Antibody contacts on a putative death on curing protein

An arginine projects from a helix of the target, a bacterial putative death on curing protein, with a phenylalanine one turn along and a leucine-rich patch on a neighboring helix. The binder covering this site is an antibody Fv. Every structure and outcome described here is a computed prediction, not an experimental measurement.

Target sequence: MTTPVWINEQDVLAIHERLIFLHGGASGIRDRNLLKSALARPLNFSVYDQQSDIFLLAATYTSGILQNHPFVDGNKRTGFVIGVLFLELNGYKFIANEEDSAQAIISLAEGSLDELGFRLFIEHNSIAT

Starting Fv: VH: QVQLQESGPGLVKPSETLSLTCTVSGFTIKNQEWHWVRQAPGKGLEWLGVITGKGRTEYNTPFTSRLTISVDTSKNQFSLKLSSVTAADTAVYYCARFGILGNAHWGQGTLVTVSS VL: EIVLTQSPDFQSVTPKEKVTITCRASQSVLIFLHWYQQKPDQSPKLLIKHIKFLESGIPSRFSGSGSGTDFTLTINSLEAEDAATYYCQQSKTIPLTFGQGTKLEIK

This is the structural model for those sequences.
Amino acid sequence: MTTPVWINEQDVLAIHERLIFLHGGASGIRDRNLLKSALARPLNFSVYDQQSDIFLLAATYTSGILQNHPFVDGNKRTGFVIGVLFLELNGYKFIANEEDSAQAIISLAEGSLDELGFRLFIEHNSIAT
Amino acid sequence: QVQLQESGPGLVKPSETLSLTCTVSGFTIKNQEWHWVRQAPGKGLEWLGVITGKGRTEYNTPFTSRLTISVDTSKNQFSLKLSSVTAADTAVYYCARFGILGNAHWGQGTLVTVSS
Amino acid sequence: EIVLTQSPDFQSVTPKEKVTITCRASQSVLIFLHWYQQKPDQSPKLLIKHIKFLESGIPSRFSGSGSGTDFTLTINSLEAEDAATYYCQQSKTIPLTFGQGTKLEIK
Repeated sequence: MTTPVWINEQDVLAIHERLIFLHGGASGIRDRNLLKSALARPLNFSVYDQQSDIFLLAATYTSGILQNHPFVDGNKRTGFVIGVLFLELNGYKFIANEEDSAQAIISLAEGSLDELGFRLFIEHNSIAT
Repeated sequence: QVQLQESGPGLVKPSETLSLTCTVSGFTIKNQEWHWVRQAPGKGLEWLGVITGKGRTEYNTPFTSRLTISVDTSKNQFSLKLSSVTAADTAVYYCARFGILGNAHWGQGTLVTVSS
Repeated sequence: EIVLTQSPDFQSVTPKEKVTITCRASQSVLIFLHWYQQKPDQSPKLLIKHIKFLESGIPSRFSGSGSGTDFTLTINSLEAEDAATYYCQQSKTIPLTFGQGTKLEIK
């Protein structure tokens, strides 16, 4: 069984910084403990949930950032990109178009799409590499 | 399919301005980083600078006084101007996309020779 | 600025040999280390992204390894077509930087 390639706090900070450069917005971390908590959740699922899969773990990266809102700006983009990065480091390619991805992220942030629903969106839009 | 293609004069006189355009097809220029890289004959790759689709730029330190990168979103193009060129600026110039997820696309490169 | 130093600068190799190229970063680049192959008169071609993940269409004889500051590109059984110059590149911070290159020639 292959252990997932995890994304750690330093990876996320580098990605966030790059996304602020690319899209604008205020830099900085609003709450570092909420960032740490969001990033711990996928690891915890992998330990106590033997039925967890790469798609669920990717979804929990994204939803954790969105729910905990650890950055001043760029939480939606950062949450989305780290979820996709995790997926692509673990043997899948994400193929959803930009419009469908934006709608799924907005729905997840508003709560009209839950984490399991977002996992399905990820799975349906991923191909094994 | 994403494609990048450099265009511009292949010969520039010393002290003049080197000017190149990169035309992007198969991908919208907006939400990406667009880069210029050059390679002098027999030498390594040298990163020059980046522009975002919104016009934010960063330049490599040796070039900050001479380099201007610009973007034209209506034409899906971005451009390079390097002023006050010398023979040391003779190189193959590449435009490139380096995506945040590690994907990359390169133009075919265009040789620019600085000579009297 | 993050400096990338490759070793060796040049290597003459026999087909089917194992080839190892190293890249050392002046500070940690985390996972943001990539390998390119460049043949004469061609654009650089991405081989490996994020240390070890092969691009689509890249032969399995290529592999990457390492972490933090020390990285290795390995060609397990060299083919004649692998004669090229190889570069590491970091994308953690701007300015983006490349190693100075490693030229492989067929003996």

Binder residues are marked HC or LC for heavy or light chain, and unmarked residues belong to the target. Numbering is sequential along each chain.

At the start, HC Glu33 forms a salt bridge with that arginine, Arg18. CDR-H2 and LC Ile94 gather around Phe21, HC Ile100 lies against Arg18 and Leu19, and HC Leu101 reaches Val84 and Leu85. CDR-L1 covers the helix face from Gln10 to Ile15, while CDR-L2 meets Leu89. Each variant is compared with its parent, the best design so far.

It seems that asparagine in place of LC Thr93 with histidine in place of LC Leu96 is favorable to predicted binding. In CDR-L3, position 93 has no lasting target contact and position 96 only grazes Arg18, before and after. A backbone hydrogen bond from LC Ser91 to Arg18 is actually lost, so the contacts do not explain the gain. Both substitutions are carried forward.

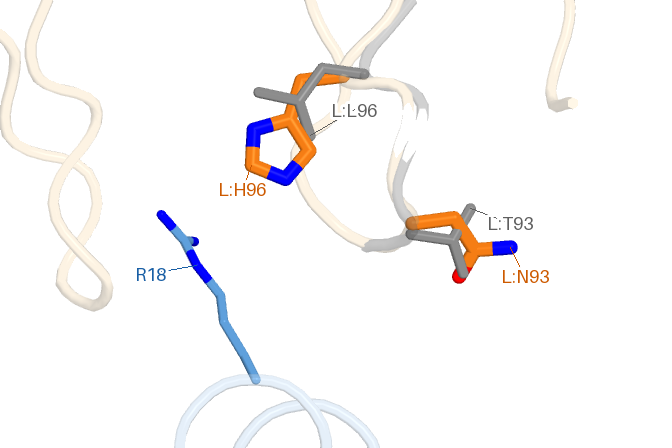
Histidine for LC Leu96 and asparagine for LC Thr93, with old side chains gray, new ones orange and the target's Arg18 blue. Dashes in these pictures mark polar contacts in a single prediction; only those that persist from model to model count as bonds in the text.

Against the target, lysine in place of HC Asn31, aspartate in place of both HC Glu33 and LC Ile31, and asparagine in place of framework LC Lys49 make for a far worse predicted binder. The variant cannot be placed reliably, so its contacts are unknown. The shorter acid may struggle to reach Arg18, and LC Asp31 would put negative charge where isoleucine rests on Asp11. The parent stays.

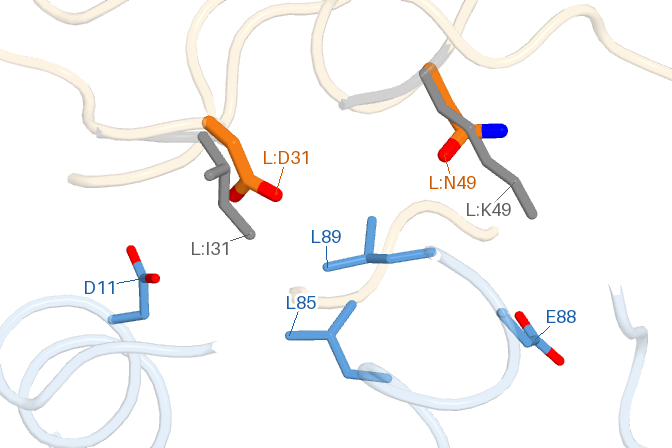
Aspartate for LC Ile31 and asparagine for LC Lys49, overlaid on the parent's pose with Asp11, Leu85, Glu88 and Leu89.

Relative to the parent, methionine in place of HC Glu33, aspartate in place of both HC Glu58 and LC Leu30, and valine in place of HC Leu101 give a much poorer modelled binder. HC Met33 contacts Phe21 and Leu22 but cannot pair with Arg18. HC Asp58 keeps Phe21, HC Val101 loses Val84, and LC Asp30 trades packing on Gln10 for a like charge near Asp11. Several of these could contribute, and none is kept.

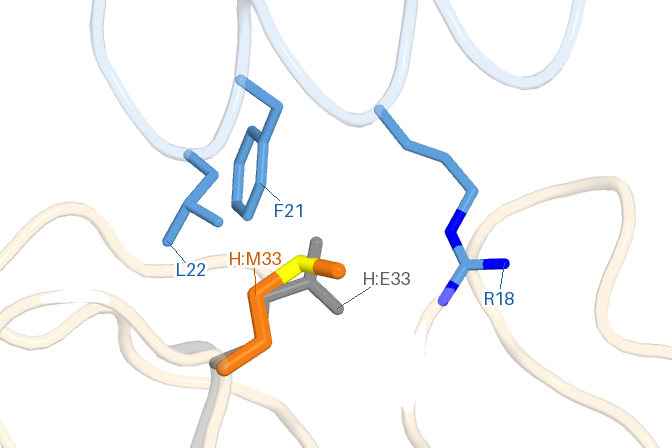
Methionine for HC Glu33, with Arg18, Phe21 and Leu22.

With valine in place of LC Phe53, computed affinity turns out higher. This CDR-L2 position still meets Leu89, and LC Ile31 and LC His50 now both contact Leu85. The smaller hydrophobe probably lets its neighbors settle against the helix. This becomes the parent.

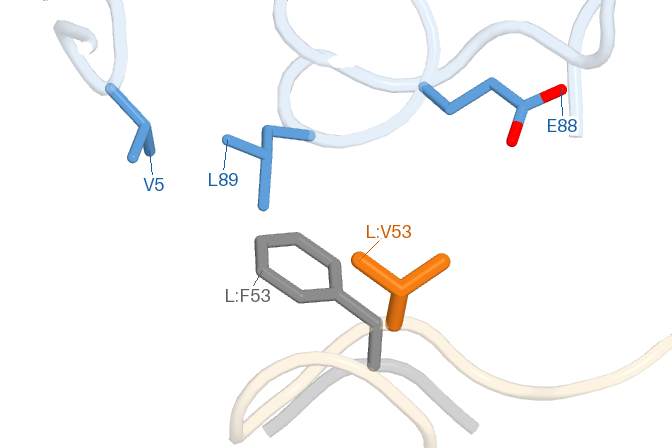
Valine for LC Phe53, with Val5, Glu88 and Leu89.

If the binder takes leucine in place of HC Glu33, asparagine in place of HC Arg56, serine in place of HC Asn103 and phenylalanine in place of LC Val53, the target is expected to find it a far looser partner. HC Leu33 touches Arg18, Phe21 and Leu22, but offers no salt bridge. HC Asn56 loses the hydrogen bond to the Phe21 backbone, while HC position 103 remains out of contact. The phenylalanine also undoes the preceding substitution, so blame cannot be assigned singly. The variant is dropped.

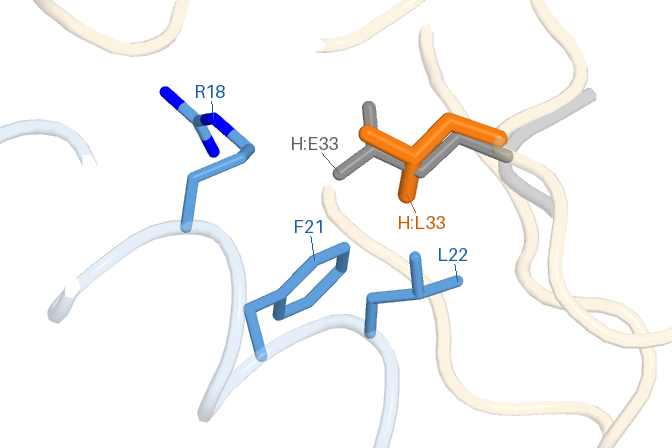
Leucine for HC Glu33, with Arg18, Phe21 and Leu22.

Arginine in place of LC Lys52 seems inconsequential for predicted binding. Lysine only brushes Val5 and Leu89, and arginine only Val5, so this is an exchange of like charges at the rim. Lysine stays.

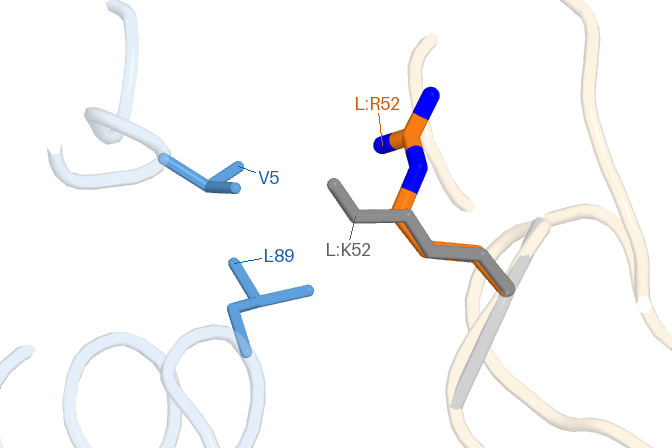
Arginine for LC Lys52, with Val5 and Leu89.

Isoleucine in place of both HC Asn31 and HC Thr52, lysine in place of HC Gln32, and tryptophan in place of LC Phe32 make for a much worse computed binder. HC Lys32 gains a salt bridge to the target's Glu98, and HC Ile52 keeps Phe21 and Leu22. However, HC Ile31 scarcely reaches His23, and LC Trp32 holds Ile15 while losing Asp11 and Ala14. HC Glu33 shifts its packing from Arg18 and Phe21 to Leu22, and HC Val50 leaves Phe21. Added bulk may be unseating the interface, and the parent stands.

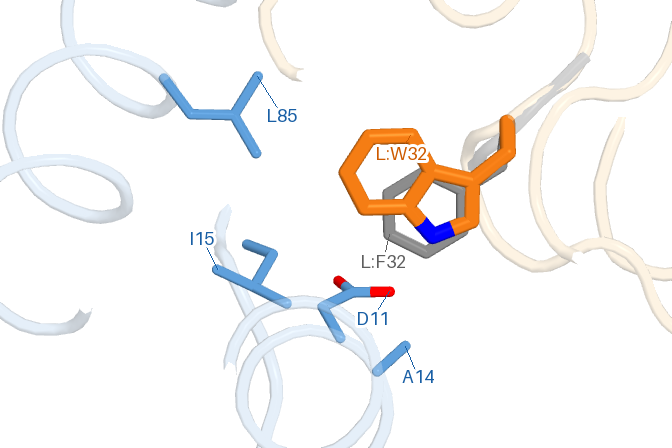
Tryptophan for LC Phe32, with Asp11, Ala14, Ile15 and Leu85.

Compared with the parent, glycine in place of HC Phe98, valine in place of HC Gly99, tyrosine in place of HC Leu101 and phenylalanine in place of LC Ile31 give a far poorer predicted binder. Arg18 loses its hydrogen bond with the CDR-H3 backbone and its packing against HC Glu33. HC Tyr101 merely skims Val81 and Leu85, and LC Phe31 keeps Asp11 but loses Leu85. A reshaped loop and oversized rings are plausible causes. Nothing is carried forward.

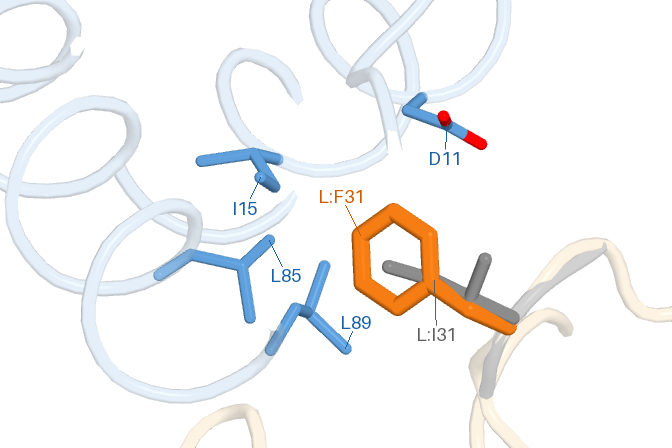
Phenylalanine for LC Ile31, with Asp11, Ile15, Leu85 and Leu89.

With asparagine in place of HC Gln32, modelled affinity turns out essentially unchanged. Either amide in CDR-H1 just grazes Leu22, and only a marginal contact with the target's Glu98 disappears. The parent is retained.

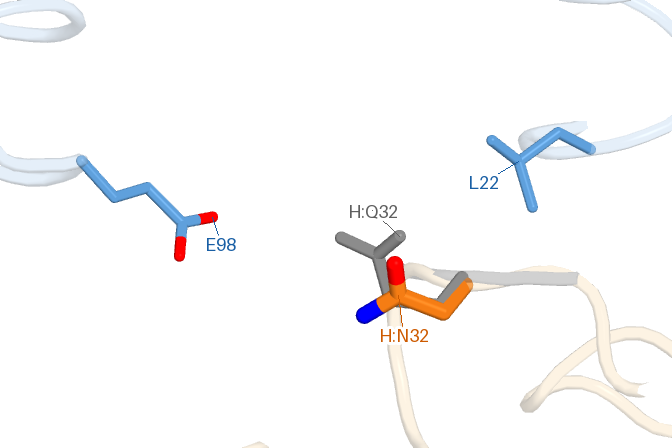
Asparagine for HC Gln32, with the target's Leu22 and Glu98.

Given isoleucine in place of HC Val50 and asparagine in place of HC Lys54, the target is predicted to find this much the same partner. Isoleucine preserves the contact with Phe21, while asparagine gives up the hydrogen bond to the His23 backbone. That bond may be worth little, or its loss may be offset. Neither substitution is kept.

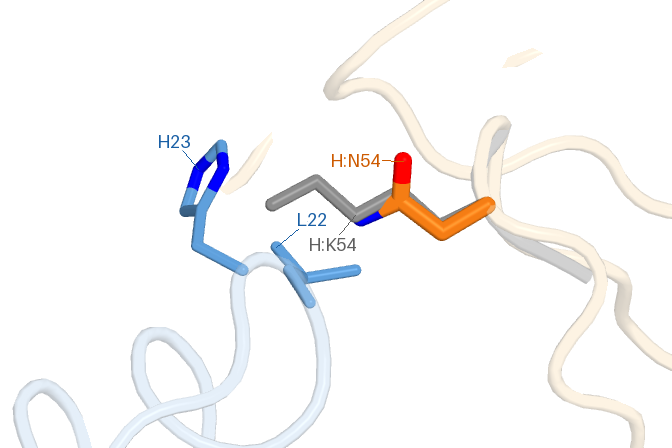
Asparagine for HC Lys54, with Leu22 and His23.

It seems that arginine in place of HC Glu33 with glutamate in place of LC Lys52 is strongly unfavorable to predicted binding. No dependable bound arrangement emerges. Both charges are reversed, but I suspect the HC change more, since it would set a positive charge against Arg18, whereas LC Lys52 is peripheral. The parent stays.

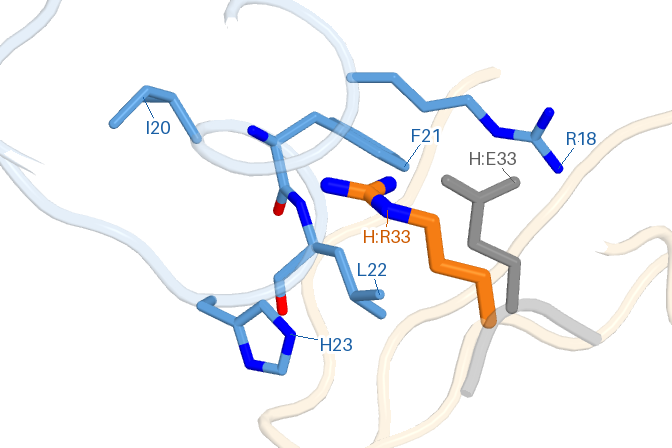
Arginine for HC Glu33, overlaid on the parent's pose with Arg18, Phe21 and Leu22.

Proline in place of HC Arg56 and leucine in place of LC Ile31 make for a practically unchanged modelled binder. Proline gives up the hydrogen bond and most contact with Phe21, and leucine keeps Asp11 but not Leu85. These particular contacts appear dispensable here. The variant is set aside.

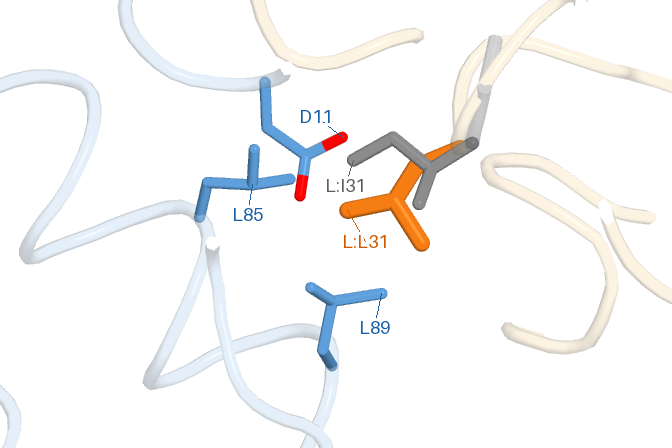
Leucine for LC Ile31, with Asp11, Leu85 and Leu89.

Relative to the parent, asparagine in place of both HC Lys30 and HC Gln32, glycine in place of LC Leu30, and arginine in place of LC Pro95 give a better predicted binder. Glycine surrenders packing on Gln10, but LC Ile31 gains a backbone hydrogen bond to Asp11 and LC Lys92 settles on Ala14, perhaps because CDR-L1 can approach more closely. Meanwhile HC Glu33 leaves Phe21, and a salt bridge from LC Lys49 to Glu88 is lost. HC position 30 and LC position 95 make no persistent contact either way, and HC Asn32 is neutral when tried alone. No single substitution can be credited, and all four enter the parent.

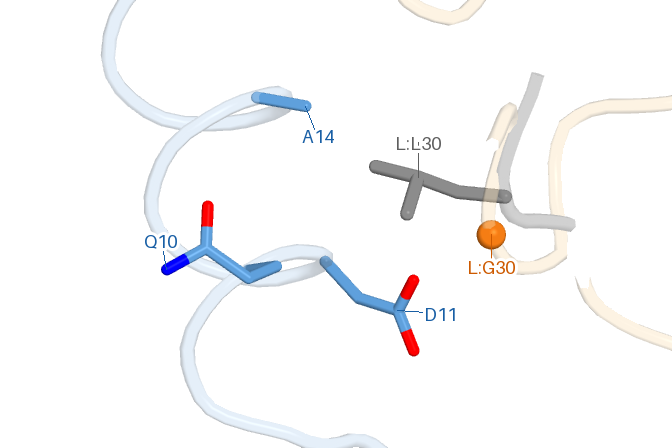
Glycine for LC Leu30, with Gln10, Asp11 and Ala14.

With valine in place of LC Lys92, computed affinity comes out about the same. Contact with Ala14 thins, while LC Ser28 gains hydrogen bonding to Gln10, possibly an even trade. Lysine remains.

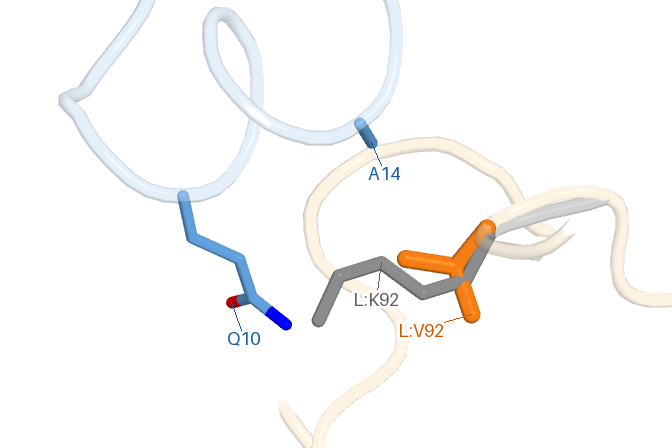
Valine for LC Lys92, with Gln10 and Ala14.

If CDR-H3 takes valine in place of HC Ile100 and methionine in place of HC Leu101, the target is expected to find an equivalent partner. Valine loses Ile15 and Val81 but holds Arg18 and Leu19, and methionine still covers Val84 and Leu85. Similar nonpolar side chains apparently suffice. The parent stands.

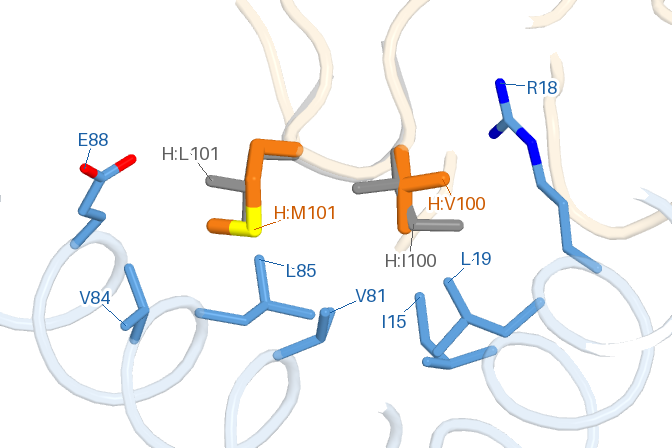
Valine for HC Ile100 and methionine for HC Leu101, with Ile15, Arg18, Leu19, Val81, Val84 and Leu85.

Leucine in place of LC His50 with valine in place of LC Ile94 appears inconsequential for predicted binding. The first still meets Leu85 and Leu89, and the second Phe21. Elsewhere, changes may cancel: the LC Lys49 salt bridge to Glu88 returns as the HC Phe98 backbone bond to Arg18 goes. Neither substitution is adopted.

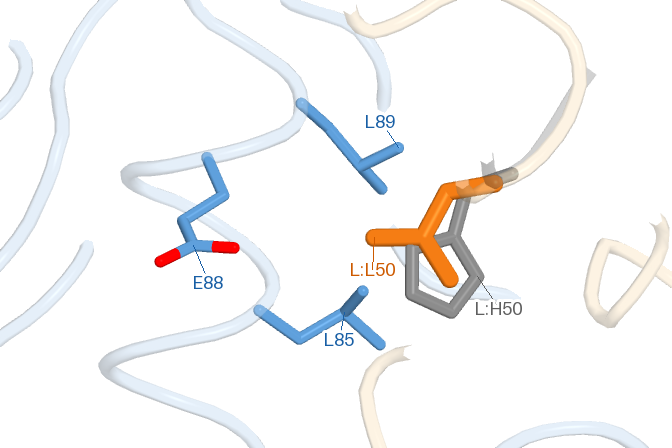
Leucine for LC His50, with Leu85, Glu88 and Leu89.

Lysine in place of HC Arg56 makes for a comparable modelled binder. It lies against Phe21 without the backbone hydrogen bond, which, as the proline variant also suggests, seems to add little. Arginine stays.

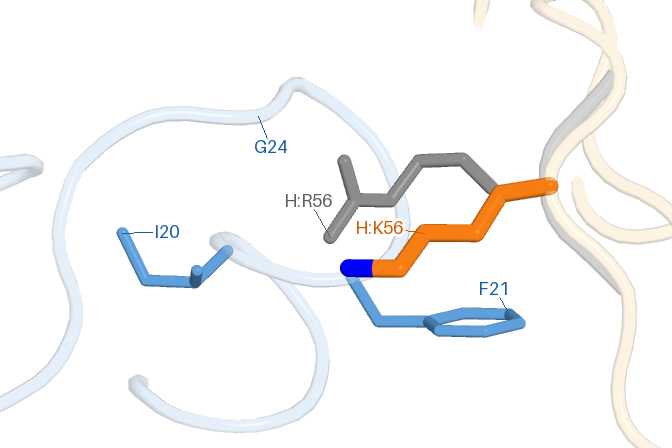
Lysine for HC Arg56, with Ile20, Phe21 and Gly24.

The best design overall carries HC Asn30 and HC Asn32 with LC Gly30, LC Val53, LC Asn93, LC Arg95 and LC His96. It is predicted to bind far better than the start, with a confidently modelled interface.

Final Fv: VH: QVQLQESGPGLVKPSETLSLTCTVSGFTINNNEWHWVRQAPGKGLEWLGVITGKGRTEYNTPFTSRLTISVDTSKNQFSLKLSSVTAADTAVYYCARFGILGNAHWGQGTLVTVSS VL: EIVLTQSPDFQSVTPKEKVTITCRASQSVGIFLHWYQQKPDQSPKLLIKHIKVLESGIPSRFSGSGSGTDFTLTINSLEAEDAATYYCQQSKNIRHTFGQGTKLEIK

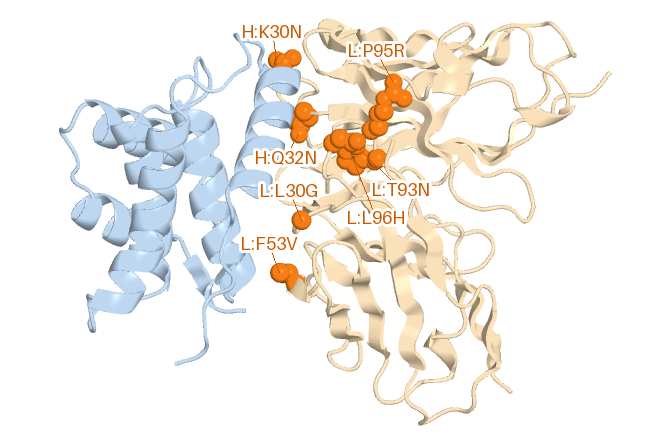
The final complex, with the target pale blue, the binder pale orange and side chains that differ from the start as orange spheres.

The predictions favor a binder that pairs Arg18 with glutamate at HC position 33. Every variant replacing it fares far worse, even with aspartate, although each carries other substitutions too. Around that charge pair they favor nonaromatic hydrophobes at HC positions 100 and 101, phenylalanine at LC position 32 over Ala14 and Ile15, and branched aliphatic residues at HC position 50 and LC position 94 beside Phe21. Against Leu89, valine is preferred to phenylalanine at LC position 53, the only gain traced to a single substitution. Glycine at LC position 30 belongs to a favorable set, and the CDR-H2 hydrogen bonds to the target backbone look negotiable. What to avoid, as inferred from combined substitutions, is positive charge facing Arg18, acids beside Asp11, remodelling of HC Phe98 and HC Gly99, and bulkier aromatic side chains at HC position 101 or LC positions 31 and 32.